# Shaping a minibinder against a viral thiol oxidase

How can a small protein cover a greasy patch without upsetting the polar groups around it? That is the problem posed by this site on a thiol oxidase from a viral metagenome, where helices and loops set aromatic and aliphatic side chains among amides and charges. All structures and changes in binding described here come from computation, not experiment.

The target, possibly one domain of the enzyme: MSPSQWGPPTWIFIHTLVAKIKDDQFPAIGQQVISHIIQICMFLPCPECSIHAKQFWTNVNTKNIQSKQDLINLIFVFHNSINKRRGVRPFKYVDLQYYDTLNLIETFNNFARNFNTNGNMKLLTESFHRGRLLQTLRVWLMSNLSKFNL

The 75-residue starting binder: NEEYEKLIKEVIDYAEDFAARIGFPGVTFIVDRENKTVTLRTADGDEDTESVGLYDDIDEEIINAILADAFDLRN

Predicted structure:
């Protein structure tokens, strides 16, 4: 599975997840959202891609993210750090408005469909971890839907 | 005008505070409106300059440049 197939759905879900957090719910769920995003990055369908994402999250102090807007900005910076490493055109800040228009459940389903694919069946251990990650994330998301604007 | 300069200062103040809070203290940002550039300067004195916006929304382009560059010099 090439990054062009799983990458865009993954970014769309991550940005939409953050954008849909209700402002008054960020204290309750914000750190959990960060934790799930980091877990997605640990098990990307490309081990080399996971290395770059790990480097970013190792260098960032996430404990000081205190608002939804801070988290939106952190993910924007993260996305562009990856784009720069890949030599891809920078993601523009104005494009963040797009995620406000999406449906969170639809973006999750599209992400999940593309995240755990047969492209990595030769790496059975990683495929198992991605499956468990998706199940855990799905249960968590459904349990916390009231904290998001769908 | 003074209102525009105040807004740019508020954006820079936020960006410098944000960078410090996420682990990059001492980062400063320098805006050159005539050339439409933003320069990130690290505590060690390294600089990286990026061209920003050719359009009316320079505030958003400045935010883009400041936040996108916050981590380029730290990896």

Each variant is made from the incumbent, the best design so far, and replaces it only if predicted binding is improved.

## p.Asp48Tyr, p.Glu61Asp and p.Asn64Leu

Problem: What follows from changing strand 3 and helix 2 together?

Solution: Predicted binding is improved, giving a new incumbent. Binder Asn64 hydrogen-bonded to the backbone of target Tyr93; leucine instead packs against target Asn73, Phe76, Val77 and Tyr93, a plausible fit for this largely nonpolar patch. Binder Asp61 meets target Lys92 and Tyr93, where glutamate had no steady contact. Position 48 gives up its salt bridge to target Lys84. No substitution can take sole credit.

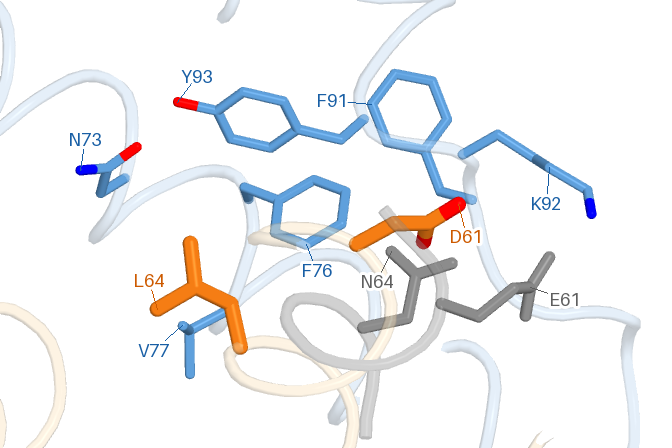
Binder p.Asn64Leu and p.Glu61Asp near target Phe76, Val77, Lys92 and Tyr93, with the old binder overlaid on the new pose, old side chains gray, new ones orange and target residues blue. The close-ups each come from a single predicted structure, whose polar contacts are dashed; the text goes by what most predictions agree on, which may be fewer bonds.

## p.Asp69Asn and p.Asp72Ala

Problem: What happens when helix 2 sheds two negative charges?

Solution: Predicted binding is greatly improved, and both substitutions are kept. Binder positions 69 and 72 lose their salt bridges to target Lys84 and Arg85, respectively. Asn69 still rests against that lysine, while Ala72 nestles against target Ser81 and Lys84. Close fit may be worth more here than charge pairing.

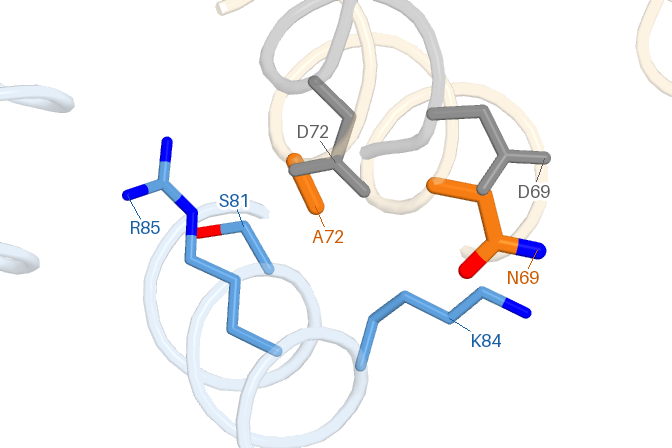
Binder p.Asp72Ala and p.Asp69Asn beside target Ser81, Lys84 and Arg85.

## p.Asn75Gln

Problem: Does a longer amide matter at the binder's C-terminus?

Solution: Predicted binding is essentially unchanged, so the incumbent stays. Asparagine hydrogen-bonds to target Asn59 and glutamine only brushes it, suggesting that this bond contributes little.

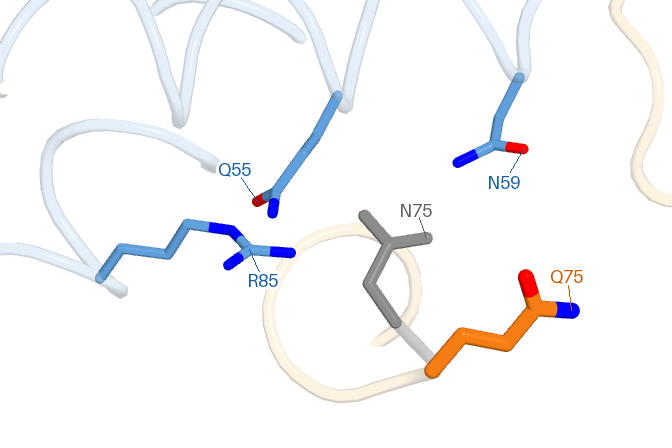
Binder p.Asn75Gln with target Gln55, Asn59 and Arg85.

## p.Ala68Ser

Problem: How does an added hydroxyl fare in helix 2?

Solution: Predicted binding is reduced. Like alanine, serine packs against target Val77, Asn80 and Ser81, and it adds a hydrogen bond to the valine's backbone. That bond may fail to repay the cost of taking the hydroxyl out of water.

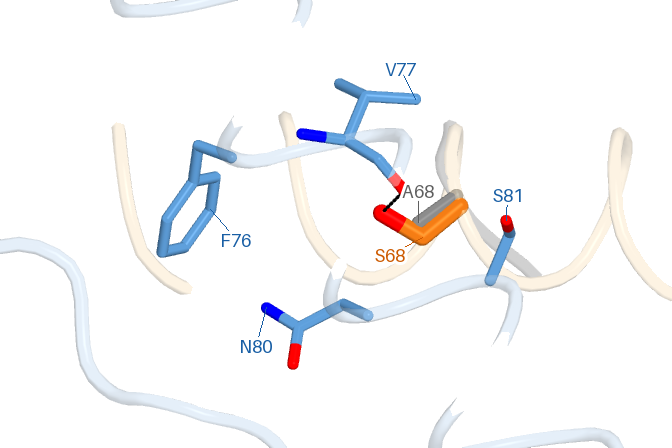
Binder p.Ala68Ser among target Phe76, Val77, Asn80 and Ser81.

## p.Ala72Ile

Problem: What does a branched side chain do late in helix 2?

Solution: It leaves predicted binding sharply reduced. Isoleucine keeps alanine's contacts and also presses on target Arg85, but binder Phe71 leaves target Val60, and binder Arg74 loses its bond to the backbone of target Asn59. The bulk probably displaces this end of the helix.

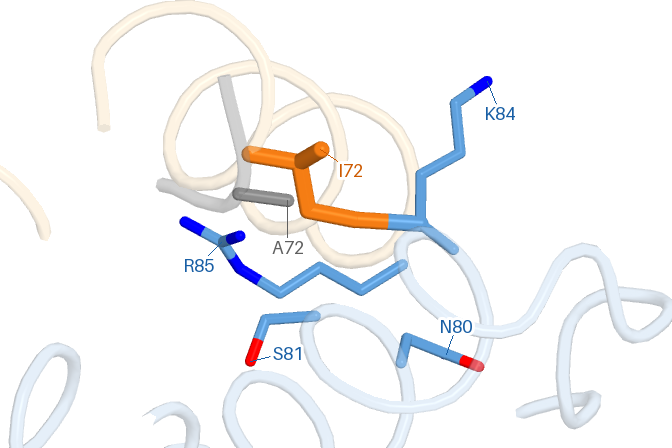
Binder p.Ala72Ile against target Ser81, Lys84 and Arg85.

## p.Phe18Tyr

Problem: What changes when a helix 1 ring gains a hydroxyl?

Solution: Predicted binding is strongly reduced. Phenylalanine lies against target Asp70, Asn73 and Leu74. Tyrosine trades the leucine packing for hydrogen bonds to the backbones of target Asp70 and Leu74, while binder Tyr14 loses its bond to that aspartate. The spot seems to suit a wholly nonpolar ring.

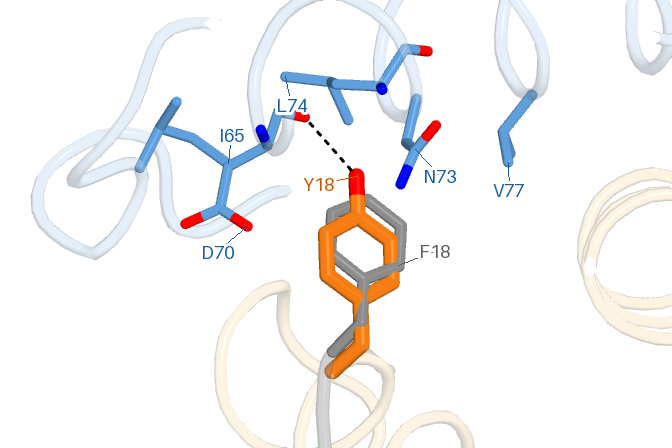
Binder p.Phe18Tyr near target Asp70, Asn73 and Leu74.

## p.Tyr14Trp, p.Leu54Glu and p.Glu60Lys

Problem: How do a larger ring, a new acid and a charge reversal combine?

Solution: Together they give reduced predicted binding. Binder Tyr14 hydrogen-bonds to target Asp70 and Asn73, whereas tryptophan, lacking the hydroxyl, only grazes the asparagine. Binder Phe18 and Ile22 also lose contacts. Positions 54 and 60 touch the target much as before, so suspicion falls on the tryptophan, though it is not isolated.

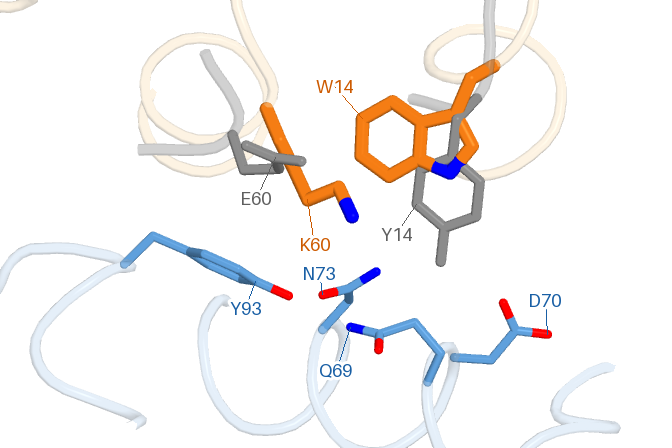
Binder p.Tyr14Trp and p.Glu60Lys with target Asp70, Asn73 and Tyr93.

## p.Ala65Asn

Problem: What does an amide do midway along helix 2?

Solution: Predicted binding is improved, and this variant becomes the incumbent. Alanine scarcely reaches target Phe76; asparagine hydrogen-bonds to target Asn80 and leans on target Pro90. Binder Leu73 also meets target Lys84. The amide apparently has the reach to use a polar partner that alanine cannot.

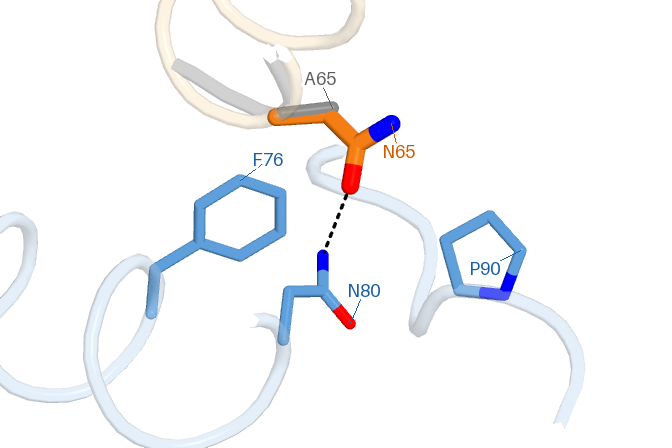
Binder p.Ala65Asn beside target Phe76, Asn80 and Pro90.

## p.Asp61His, p.Leu67Arg and p.Ala68Ser

Problem: How does helix 2 respond to three polar replacements?

Solution: Predicted binding is heavily reduced. Binder Asp61 packed against target Lys92 and Tyr93 and bonded to the latter's backbone; histidine holds no steady contact, and neither does Ser68. Arginine loses leucine's contact with target Val77, as does binder Leu64. The nonpolar center seems to loosen, but the blame cannot be divided.

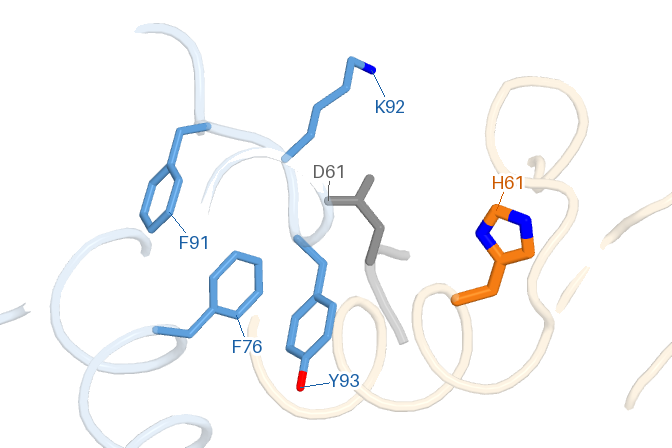
Binder p.Asp61His near target Phe91, Lys92 and Tyr93.

## p.Phe18Tyr, p.Asp61Glu and p.Asn65Asp

Problem: What is the effect of three chemically modest swaps?

Solution: Predicted binding is much reduced. Binder Tyr18 again forfeits packing on target Leu74, and Glu61 retains only packing on target Tyr93. Asp65 exchanges target Asn80 and Pro90 for a salt bridge to target Lys84. The tyrosine caused a large loss alone, leaving the others' share uncertain.

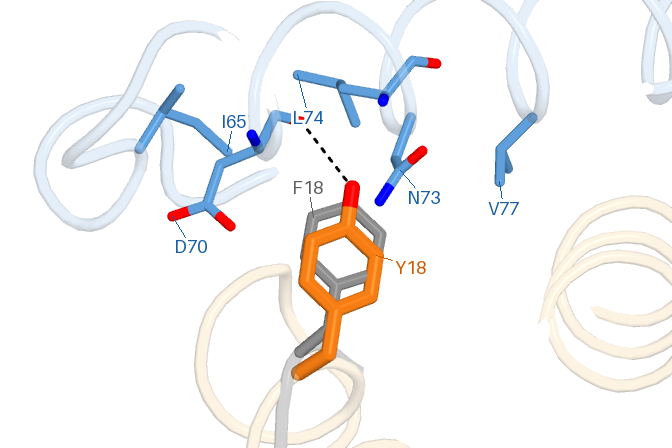
Binder p.Phe18Tyr with target Asp70, Asn73, Leu74 and Val77.

## p.Phe18Arg, p.Leu64Tyr and p.Ala68Ser

Problem: What happens when polar groups enter both helices?

Solution: Predicted binding is severely reduced. The model cannot place this binder reliably, so there are no new contacts to interpret. All three original side chains packed along the target helix spanning Asp70 to Ser81, and their replacements plausibly spoil that fit.

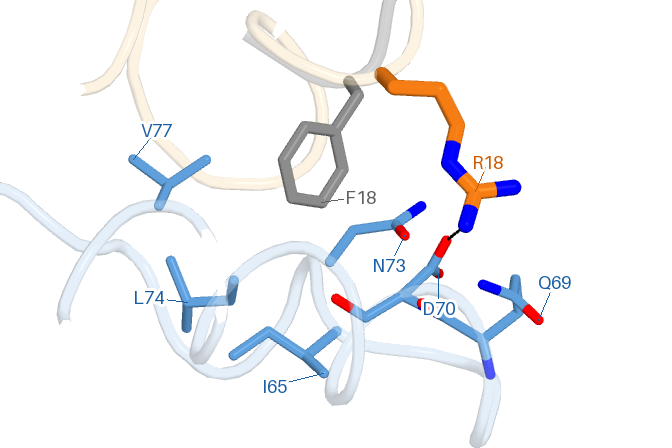
Binder p.Phe18Arg with target Asp70, Asn73, Leu74 and Val77.

## p.Ala68Glu

Problem: How does a long acid fare at this helix 2 position?

Solution: The result is greatly reduced predicted binding. Glutamate reaches target Lys84 but abandons alanine's contacts with target Val77 and Asn80, and binder Leu64 also loses the valine. The space is probably too tight for a long, charged group.

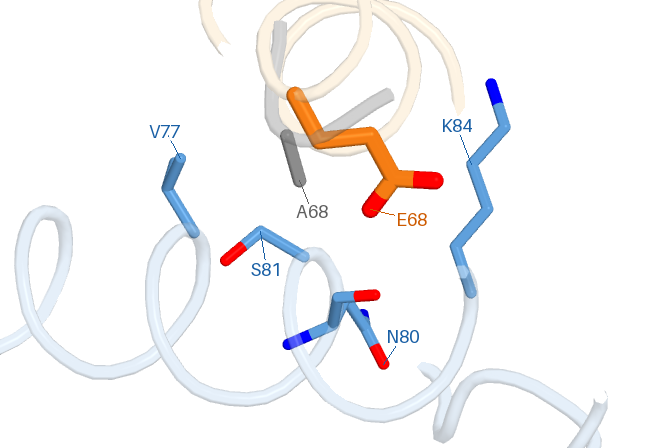
Binder p.Ala68Glu among target Val77, Asn80, Ser81 and Lys84.

## p.Asp61Glu

Problem: Does one extra methylene matter early in helix 2?

Solution: Predicted binding is reduced. Glutamate preserves aspartate's packing and backbone bond with target Tyr93 but loses target Lys92, while binder Asn65 slips off target Pro90. With charge held constant, length is the likely cause.

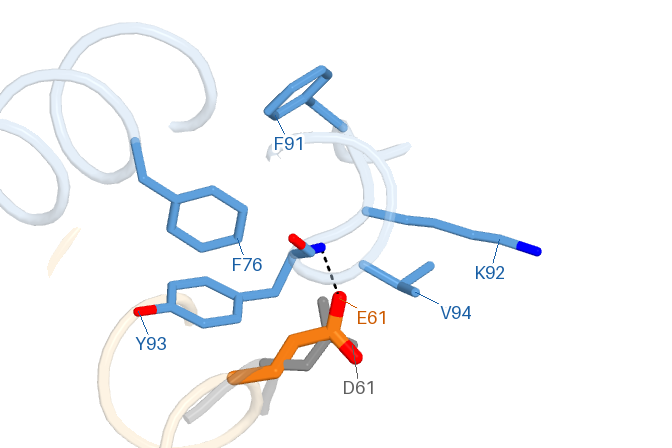
Binder p.Asp61Glu beside target Phe91, Lys92 and Tyr93.

## p.Ile22Phe, p.Gly23Ala and p.Leu67Ile

Problem: What comes of reshaping helix 1's end, the following loop and helix 2?

Solution: Predicted binding is steeply reduced. Binder Phe22 packs widely, including on target Val60, Ile65 and Leu74, but loses isoleucine's backbone-to-backbone hydrogen bond with target Asn61. Ala23 hardly touches the target, much like glycine, and Ile67 keeps target Val77. The lost bond may matter, although no substitution is isolated.

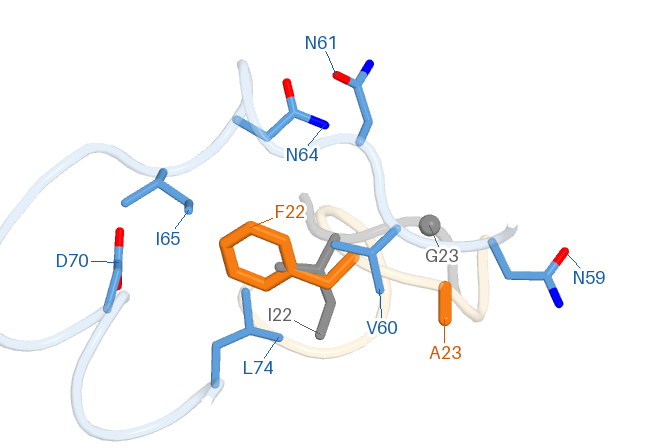
Binder p.Ile22Phe and p.Gly23Ala near target Asn59, Val60, Asn61 and Ile65.

## p.Arg74His

Problem: What does histidine do in the binder's tail?

Solution: Predicted binding is practically unchanged, and arginine stays. Its hydrogen bond to the backbone of target Asn59 disappears with nothing steady in its place, so that contact looks dispensable.

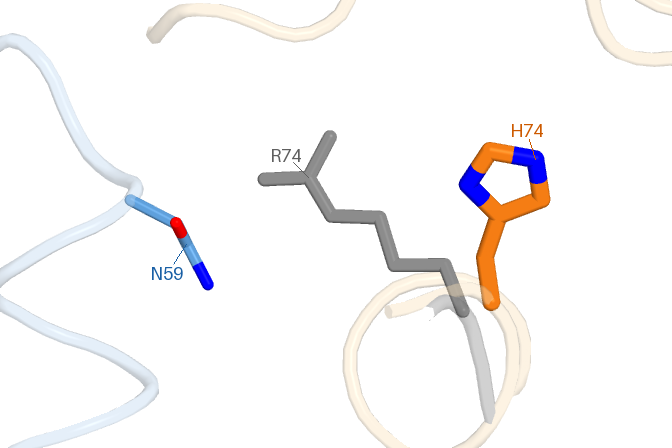
Binder p.Arg74His beside target Asn59.

## p.Ala68Ser with Asn65 present

Problem: How does this serine behave in the current incumbent?

Solution: This time predicted binding is about unchanged, and alanine is retained. Serine again bonds to the backbone of target Val77, but it loses target Ser81, and binder Asn65 loses its bond to target Asn80. The contacts do not explain the milder outcome; in neither background does the hydroxyl bring a gain.

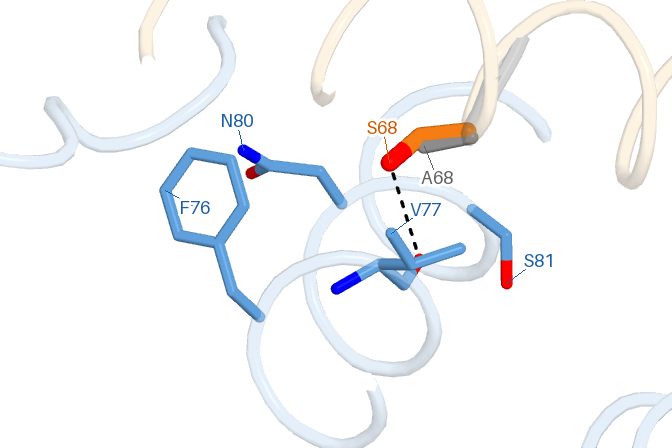
Binder p.Ala68Ser with target Val77, Asn80 and Ser81.

## p.Arg21Asn

Problem: What happens when a short amide replaces a helix 1 arginine?

Solution: Predicted binding is reduced. Arginine forms a salt bridge with target Asp70, bonds to the backbone of target Asn64 and packs against target Asn64 and Gln66. Asparagine keeps only the bond from its own backbone to target Asn64, presumably lacking both the reach and the charge.

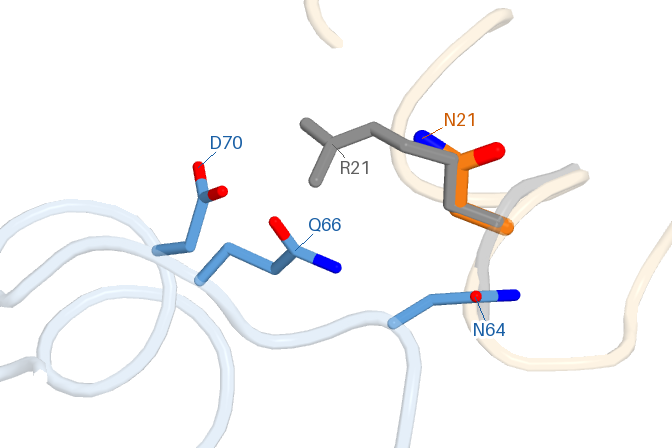
Binder p.Arg21Asn near target Asn64, Gln66 and Asp70.

## p.Asn69Asp

Problem: Does restoring this helix 2 acid make a difference?

Solution: Predicted binding is effectively unchanged, so asparagine remains. Either residue rests on target Lys84, although binder Leu73 now loses that contact. This suggests that p.Asp72Ala drove the earlier paired gain, though the background has since changed.

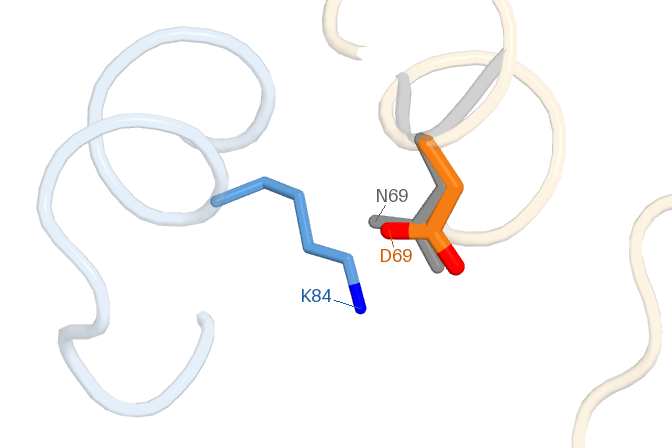
Binder p.Asn69Asp beside target Lys84.

## What this target wants

The best design carries p.Asp48Tyr, p.Glu61Asp, p.Asn64Leu, p.Ala65Asn, p.Asp69Asn and p.Asp72Ala. Its interface is modelled with confidence, and predicted binding is greatly improved over the start.

Its sequence: NEEYEKLIKEVIDYAEDFAARIGFPGVTFIVDRENKTVTLRTADGDEYTESVGLYDDIDEDIILNILANAFALRN

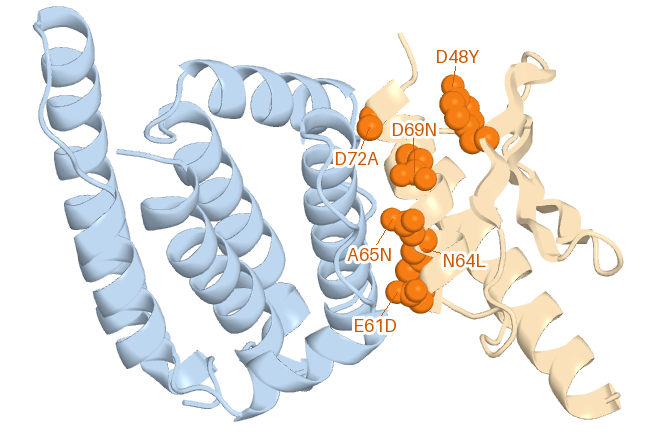
The final complex, with the target pale blue, the binder pale orange and side chains differing from the start as orange spheres.

The predictions favor a nonpolar center: binder Phe18 against target Leu74, with Leu64, Leu67 and the never-varied Phe71 around target Val77. Alanine suits binder positions 68 and 72, where helix 2 passes close to target Ser81.

Around that center, they favor polar groups of the right length: binder Asp61 at target Lys92 and Tyr93, Asn65 at target Asn80, and Arg21 at target Asp70. Binder Tyr14's hydroxyl and Ile22's backbone bond also look worth keeping, on less direct evidence. Positions 69, 74 and 75 tolerate the alternatives tried.

The predictions argue against a polar group at binder position 18, bulk at 68 or 72, a longer acid at 61 and a short, neutral residue at 21. Extra hydrogen bonds or salt bridges offer no expected advantage when they cost close packing.